# Tuning a nanobody against Csx16

The target was Csx16, a CRISPR-associated protein from Pseudomonadota, and the starting binder was a 126-residue nanobody.

Target sequence: MRWFITRHPGAKAWALNQSLNIDRFESHLVIDDIKPCDIVIGTLPIHLAEQVCCVGARYIHLSLTLPEHLRGRELTAHQMNQCDAKLTEYSITKIAPKER

Starting nanobody: EVQLVESGGGLVQAGDSLRLSCTASGRPFRPLEMAWFRQAPGKEREFVSVISMLNGRTDYADSVRGRFSISADSAKNTVYLQMNSLKPEDTAVYYCAVSNTFGSNLQRRESDYEHWGQGTQVTVSS

In silico complex, binder last:
């Protein structure tokens, strides 16, 4: 299942224009709903992205760079395409100490 | 560790076809964009084609558009390059490259790609 999880309305609008074949759009992560081999795309804080990776799902992070003069304009989805919106996959793991 | 293995290169005559393949092996790494680049003797490496693993969009260098076709088998982490109507100027080492980044526009620069194969030689004689 392919998830898109963000609280940013502009990011949701951008995703709808990209033909990403999203099955579920949500504003909050519910980790118990995420199954192994699911794909989670979004703007999660790092500790939640780590939980997604921990259950065996893939985490793909949306990065945005908005010029200051574009804020408040009605064509935010099209402007996000021009604002170098990028999806990048991360494997996130908490670092644990090792003893021999 | 991600390893990319290209295959399908060889010596052919002008007008022939070849099909290259590239498989990301040994790891669960799932690239978001996969591309082919090529480097002819004495020239800089140049972009050939790219495919998005998320939405299937493709792009091509102008020199190969209409002759080359890129496709992917995402279940096998494999990308293919079908090269038709080959010309002597297509002679080069062809490299597979992968990125864990998807942009609104497909990525065409060498610096956009994190992992590279060793290359496969394609030689087209007249």

Every structure and every effect on binding described here was computed, not measured. Residues are numbered sequentially along each chain, not by an antibody scheme, and all mutations are in the binder.

In the starting model, the binder's CDR3 loop lay along a target strand, with N100, F102 and S104 making backbone-to-backbone hydrogen bonds to target E89, L87 and A85, respectively. The F102 ring rested against target W14, L20 and L87. From CDR2, L54 reached target R2 and L20, while N55 bonded to the backbone of target Q18. In CDR1, L32 leaned on target I60 and T88, and R30 sat against another positive residue, target R58.

## 1. S104A

S104A appeared inconsequential for predicted binding. Serine had hydrogen-bonded to target W14, N81 and A85, whereas alanine only brushed target Q18, N81 and A85. Those bonds may have been worth little more than bonds to water. The starting nanobody remained the working design.

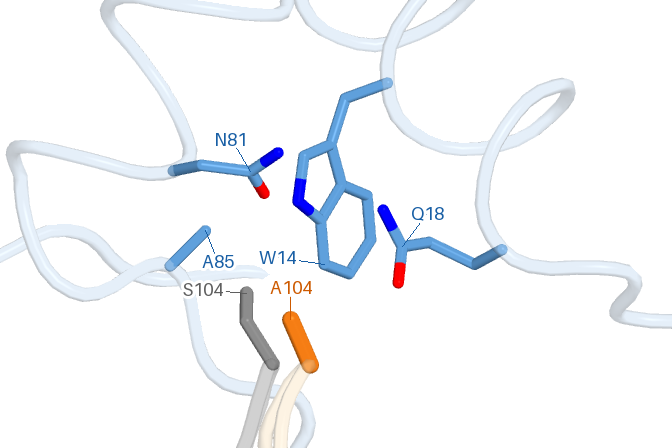
S104A, with the old side chain in gray, the new one in orange and target W14, Q18, N81 and A85 in blue. Each close-up shows one of several predicted models, with close polar atoms joined by dashes; the discussion ignores those that don't recur across predictions.

## 2. G103S

In the computational screen, G103S was predicted to strengthen binding. Glycine had only grazed target A85 and K86, while serine offered a hydrogen bond to target D84. That bond may explain the gain, which came even as binder S104 lost its bond to target W14. G103S was carried forward.

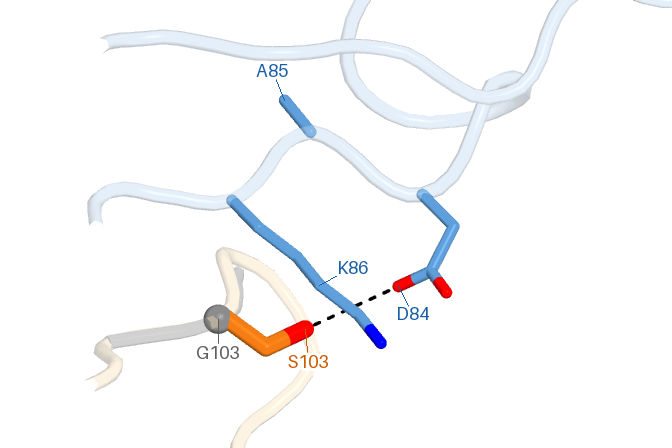
G103S beside target D84, A85 and K86.

## 3. L54Q

With L54Q, predicted binding ranked far below that of the working design. Leucine had rested on target L20 and made a backbone hydrogen bond to target R2. The mutant could not be placed reliably, but a polar amide is plausibly a poor partner for this greasy patch.

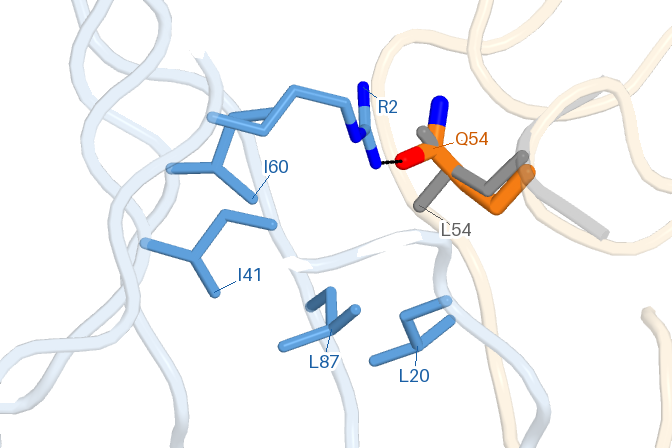
L54Q among target R2, L20, I41, I60 and L87.

## 4. F102W

F102W was worth a look, because it hardly moved computed binding. Like phenylalanine, tryptophan lay against target W14 and L87 and kept the backbone bond to L87. The site seemed to accept a larger ring without rewarding it, and phenylalanine stayed.

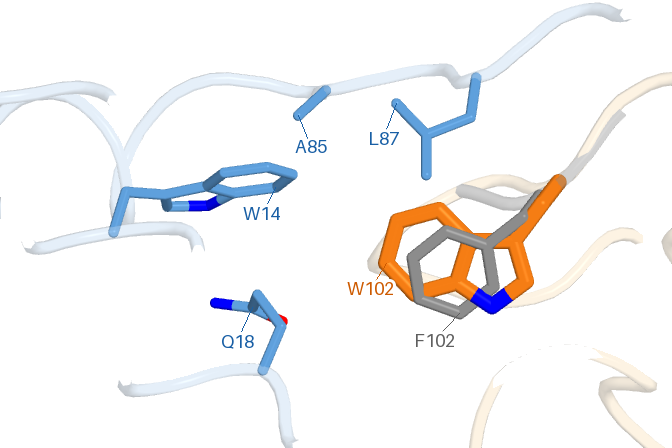
F102W near target W14, Q18, A85 and L87.

## 5. T101N/F102V

T101N/F102V appeared detrimental to modelled binding. Threonine had pressed against target K86 and hydrogen-bonded to target T88, while phenylalanine covered target W14 and L87. No trustworthy pose emerged for the mutant. Lost nonpolar surface is one possible cause, though neither mutation can be blamed individually.

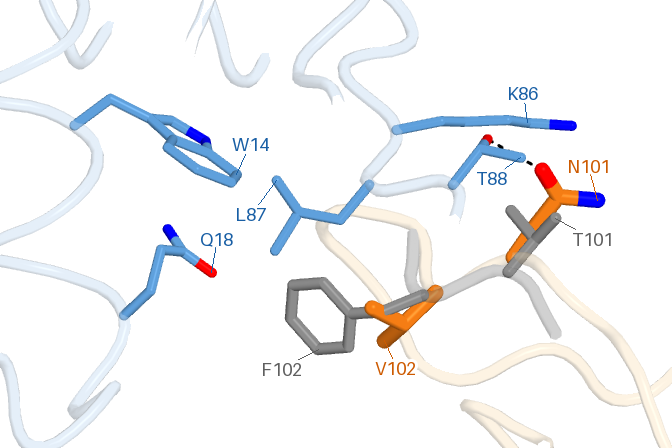
T101N/F102V with target W14, Q18, K86, L87 and T88.

## 6. N100A

N100A was predicted to strengthen binding. Both residues made the same backbone hydrogen bond with target E89, so the contacts did not explain the gain. The amide side chain was apparently dispensable, and N100A joined the working design.

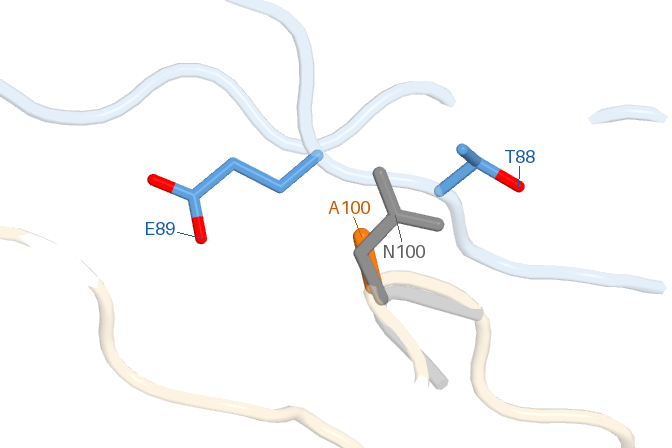
N100A beside target T88 and E89.

## 7. R30Y/L54P/S103F

With R30Y/L54P/S103F, the binder was expected to bind far less well than the working design. R30 had engaged target R58, L54 had met target R2 and L20, and S103 had skimmed target D84, A85 and K86. The new pose was too uncertain to interpret. Proline may have distorted CDR2, but either added ring could also have contributed.

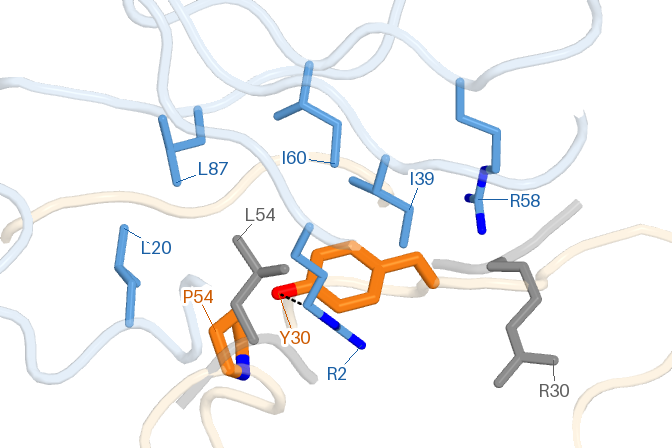
R30Y and L54P with target R2, L20, R58 and I60.

## 8. R30H/S99T/S104A

R30H/S99T/S104A merited a look, because it improved predicted binding. Histidine stayed against target R58 and hydrogen-bonded to it, without arginine's like charge. Position 99 had no lasting target contact before or after, and position 104 touched only lightly. Relief of repulsion is an appealing explanation, though R30H was not tested alone. All three mutations were kept.

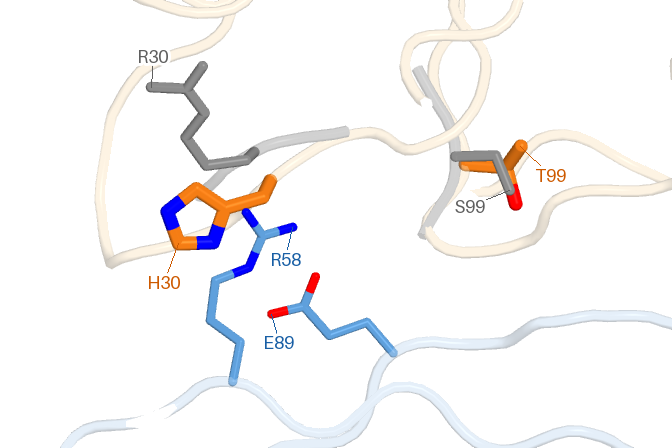
R30H and S99T with target R58 and E89.

## 9. H30S/A100N

H30S/A100N appeared to hurt computed binding. Serine gave up histidine's packing and hydrogen bond with target R58, leaving only glancing contact. Asparagine added a hydrogen bond to the backbone of target E89, yet it also reversed the favorable mutation of design 6, so both changes may have cost something.

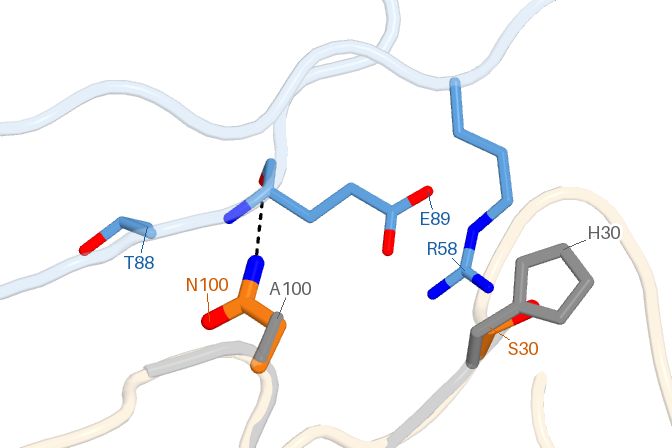
H30S/A100N near target R58, T88 and E89.

## 10. L54F

In the screen, L54F was predicted to weaken binding sharply. Leucine had rested on target L20 alone, whereas phenylalanine reached target R2, L20, I41, I60 and L87. Wider contact did not explain the loss; perhaps the rigid ring fitted this patch less comfortably than leucine did.

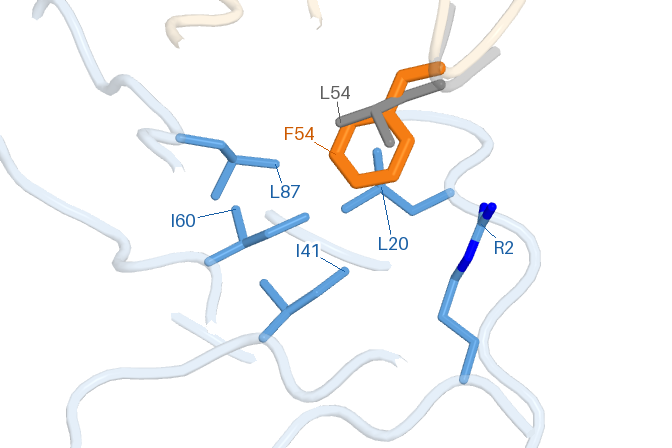
L54F among target R2, L20, I41, I60 and L87.

## 11. H30V/A100R

With H30V/A100R, modelled binding fell far below that of the working design. Valine still lay against target R58, now hydrogen-bonding through its backbone, and arginine kept the backbone bond with target E89. Such similar contacts revealed little, although bulk or charge at binder position 100 may have mattered.

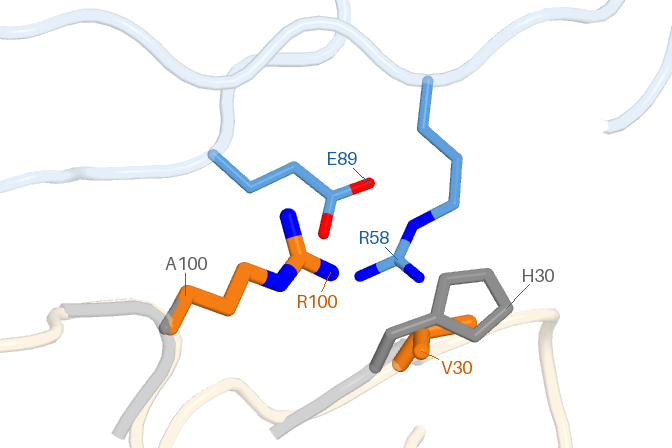
H30V/A100R beside target R58 and E89.

## 12. H30W/T101Q/F102M

H30W/T101Q/F102M deserved a look, because it badly impaired predicted binding. Tryptophan lay against target R58 and E89 without histidine's hydrogen bond. Glutamine touched target T88 but lost the bond to it and the packing on target K86, while methionine held target L87 but not L20. New contacts from binder L32 and A104 evidently did not compensate.

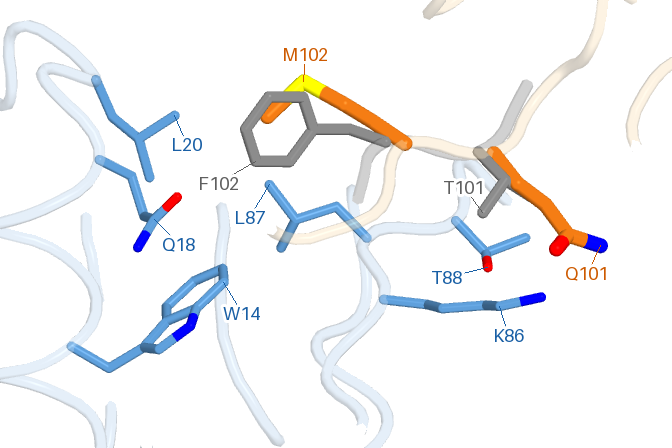
T101Q and F102M with target L20, K86, L87 and T88.

## 13. A100P

A100P appeared neutral for computed binding. The backbone bond with target E89 survived, presumably through the binder's carbonyl, since proline has no amide hydrogen to donate. The compact ring seemed tolerated, but alanine stayed in the working design.

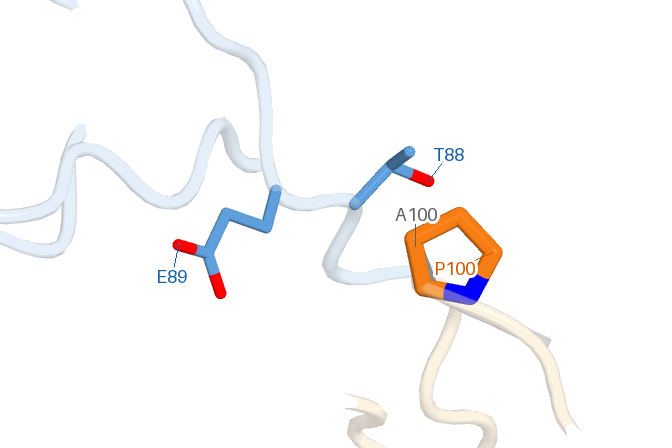
A100P beside target T88 and E89.

## 14. A104T

A104T was predicted to weaken binding. Alanine had brushed target Q18 and N81, and threonine added only faint contact with target W14 and A85. Meanwhile, binder F102 lost its packing against target L20, suggesting that the branched side chain nudged the loop.

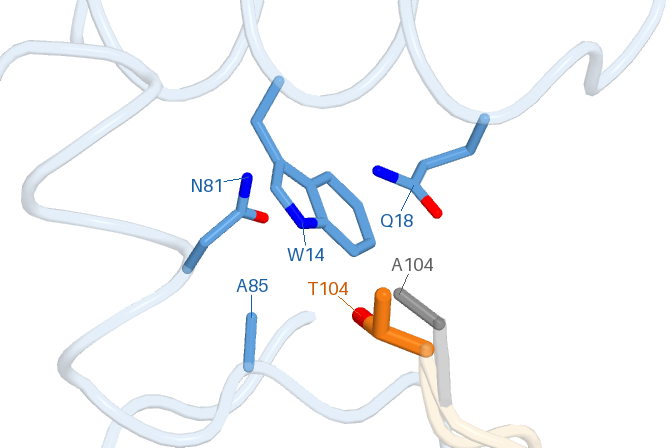
A104T near target W14, Q18, N81 and A85.

## 15. A100L

With A100L, the binder ranked far below the working design in predicted binding. The backbone bond with target E89 was unchanged, so the contacts gave no reason. Taken with the alanine, proline and asparagine results, this pointed to a preference for compact residues here.

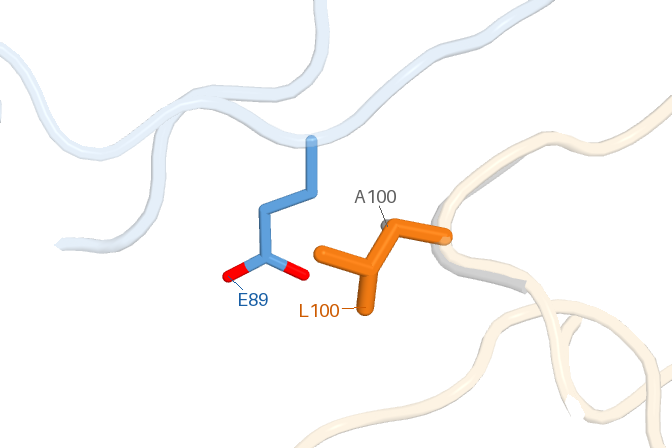
A100L beside target E89.

## 16. N55H

N55H was worth examining, because it greatly impaired modelled binding. Asparagine had bonded to the backbone of target Q18 and nestled against target S19. Histidine merely skimmed that stretch, probably because its ring could not reproduce the amide's geometry. A new bond from binder H30 to target E89 did not rescue it.

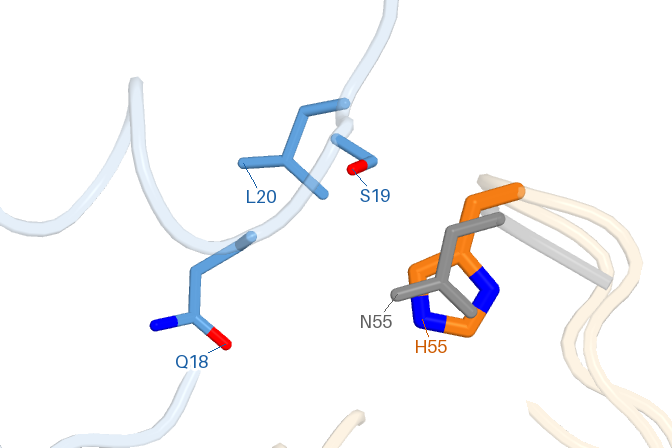
N55H near target Q18, S19 and L20.

## 17. P28G/F102Y

P28G/F102Y appeared beneficial to predicted binding. Tyrosine kept the packing and backbone bond with target L87, gave up packing on target L20 and gained a hydrogen bond to target Q18, whose amide suits a hydroxyl partner. Position 28 had no steady contact either way, but glycine could have relaxed CDR1, so the credit cannot be divided. Both mutations were carried forward.

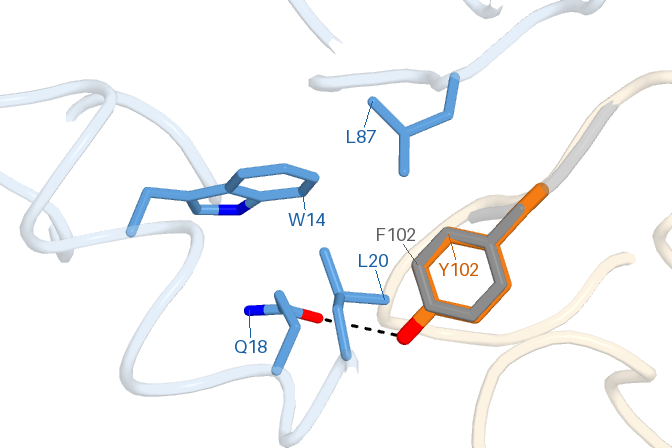
F102Y among target W14, Q18, L20 and L87.

## 18. M53L/Y102F/A104S

In the screen, M53L/Y102F/A104S was predicted to weaken binding. Phenylalanine met target W14 but lost the bond to target Q18. Position 53 remained without steady contact, position 104 still touched lightly, and binder N55 regained packing on target S19. The missing tyrosine hydroxyl was a plausible but unisolated cause.

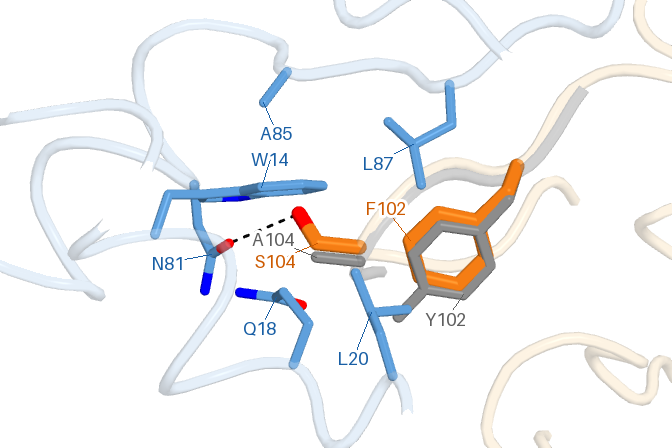
Y102F and A104S with target W14, Q18, N81 and L87.

## 19. T101D/S103N

With T101D/S103N, computed binding ranked below that of the working design. Aspartate preserved threonine's contacts with target K86 and T88, and asparagine turned light touches into hydrogen bonds with target D84 and A85. The contacts did not account for the decline, though stripping water from a charged aspartate may have been costly.

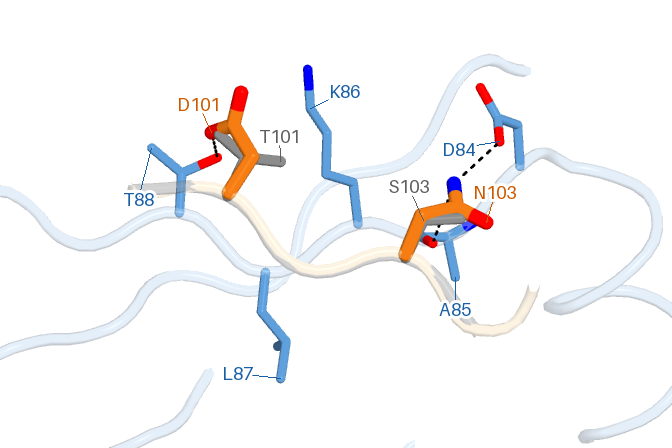
T101D/S103N along target D84, A85, K86, L87 and T88.

## The final design

The best overall was design 17: EVQLVESGGGLVQAGDSLRLSCTASGRGFHPLEMAWFRQAPGKEREFVSVISMLNGRTDYADSVRGRFSISADSAKNTVYLQMNSLKPEDTAVYYCAVTATYSANLQRRESDYEHWGQGTQVTVSS

It carried P28G/R30H/S99T/N100A/F102Y/G103S/S104A and was predicted to bind far better than the starting nanobody, with a confidently modelled interface.

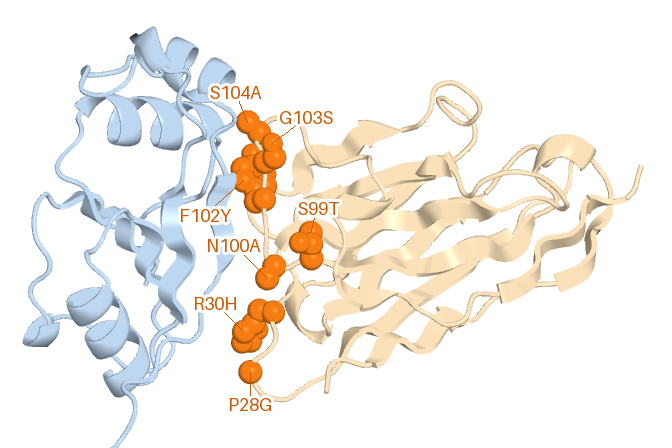
The final complex, with the target in pale blue, the binder in pale orange and mutated side chains as orange spheres.

## What Csx16 wants from a binder

The predictions favor a CDR3 that pairs its backbone with target L87 and E89. Along that loop, they prefer compact alanine or proline at 100, threonine at 101 against target K86 and T88, and an aromatic ring at 102, where the best design's tyrosine reached target Q18. Serine is favored over glycine at 103, and alanine or serine suits 104.

Outside CDR3, they favor leucine at 54 against target L20 and asparagine at 55 for the backbone of target Q18. Binder L32, never varied, covered target I60. Histidine at 30 seems a good neighbor for target R58, though that evidence came only from combined mutations.

The predictions argue against leucine or similar bulk at 100, threonine at 104, glutamine or phenylalanine at 54, and histidine at 55. They also caution against chasing extra contacts, since several designs gained some and were still expected to bind less well.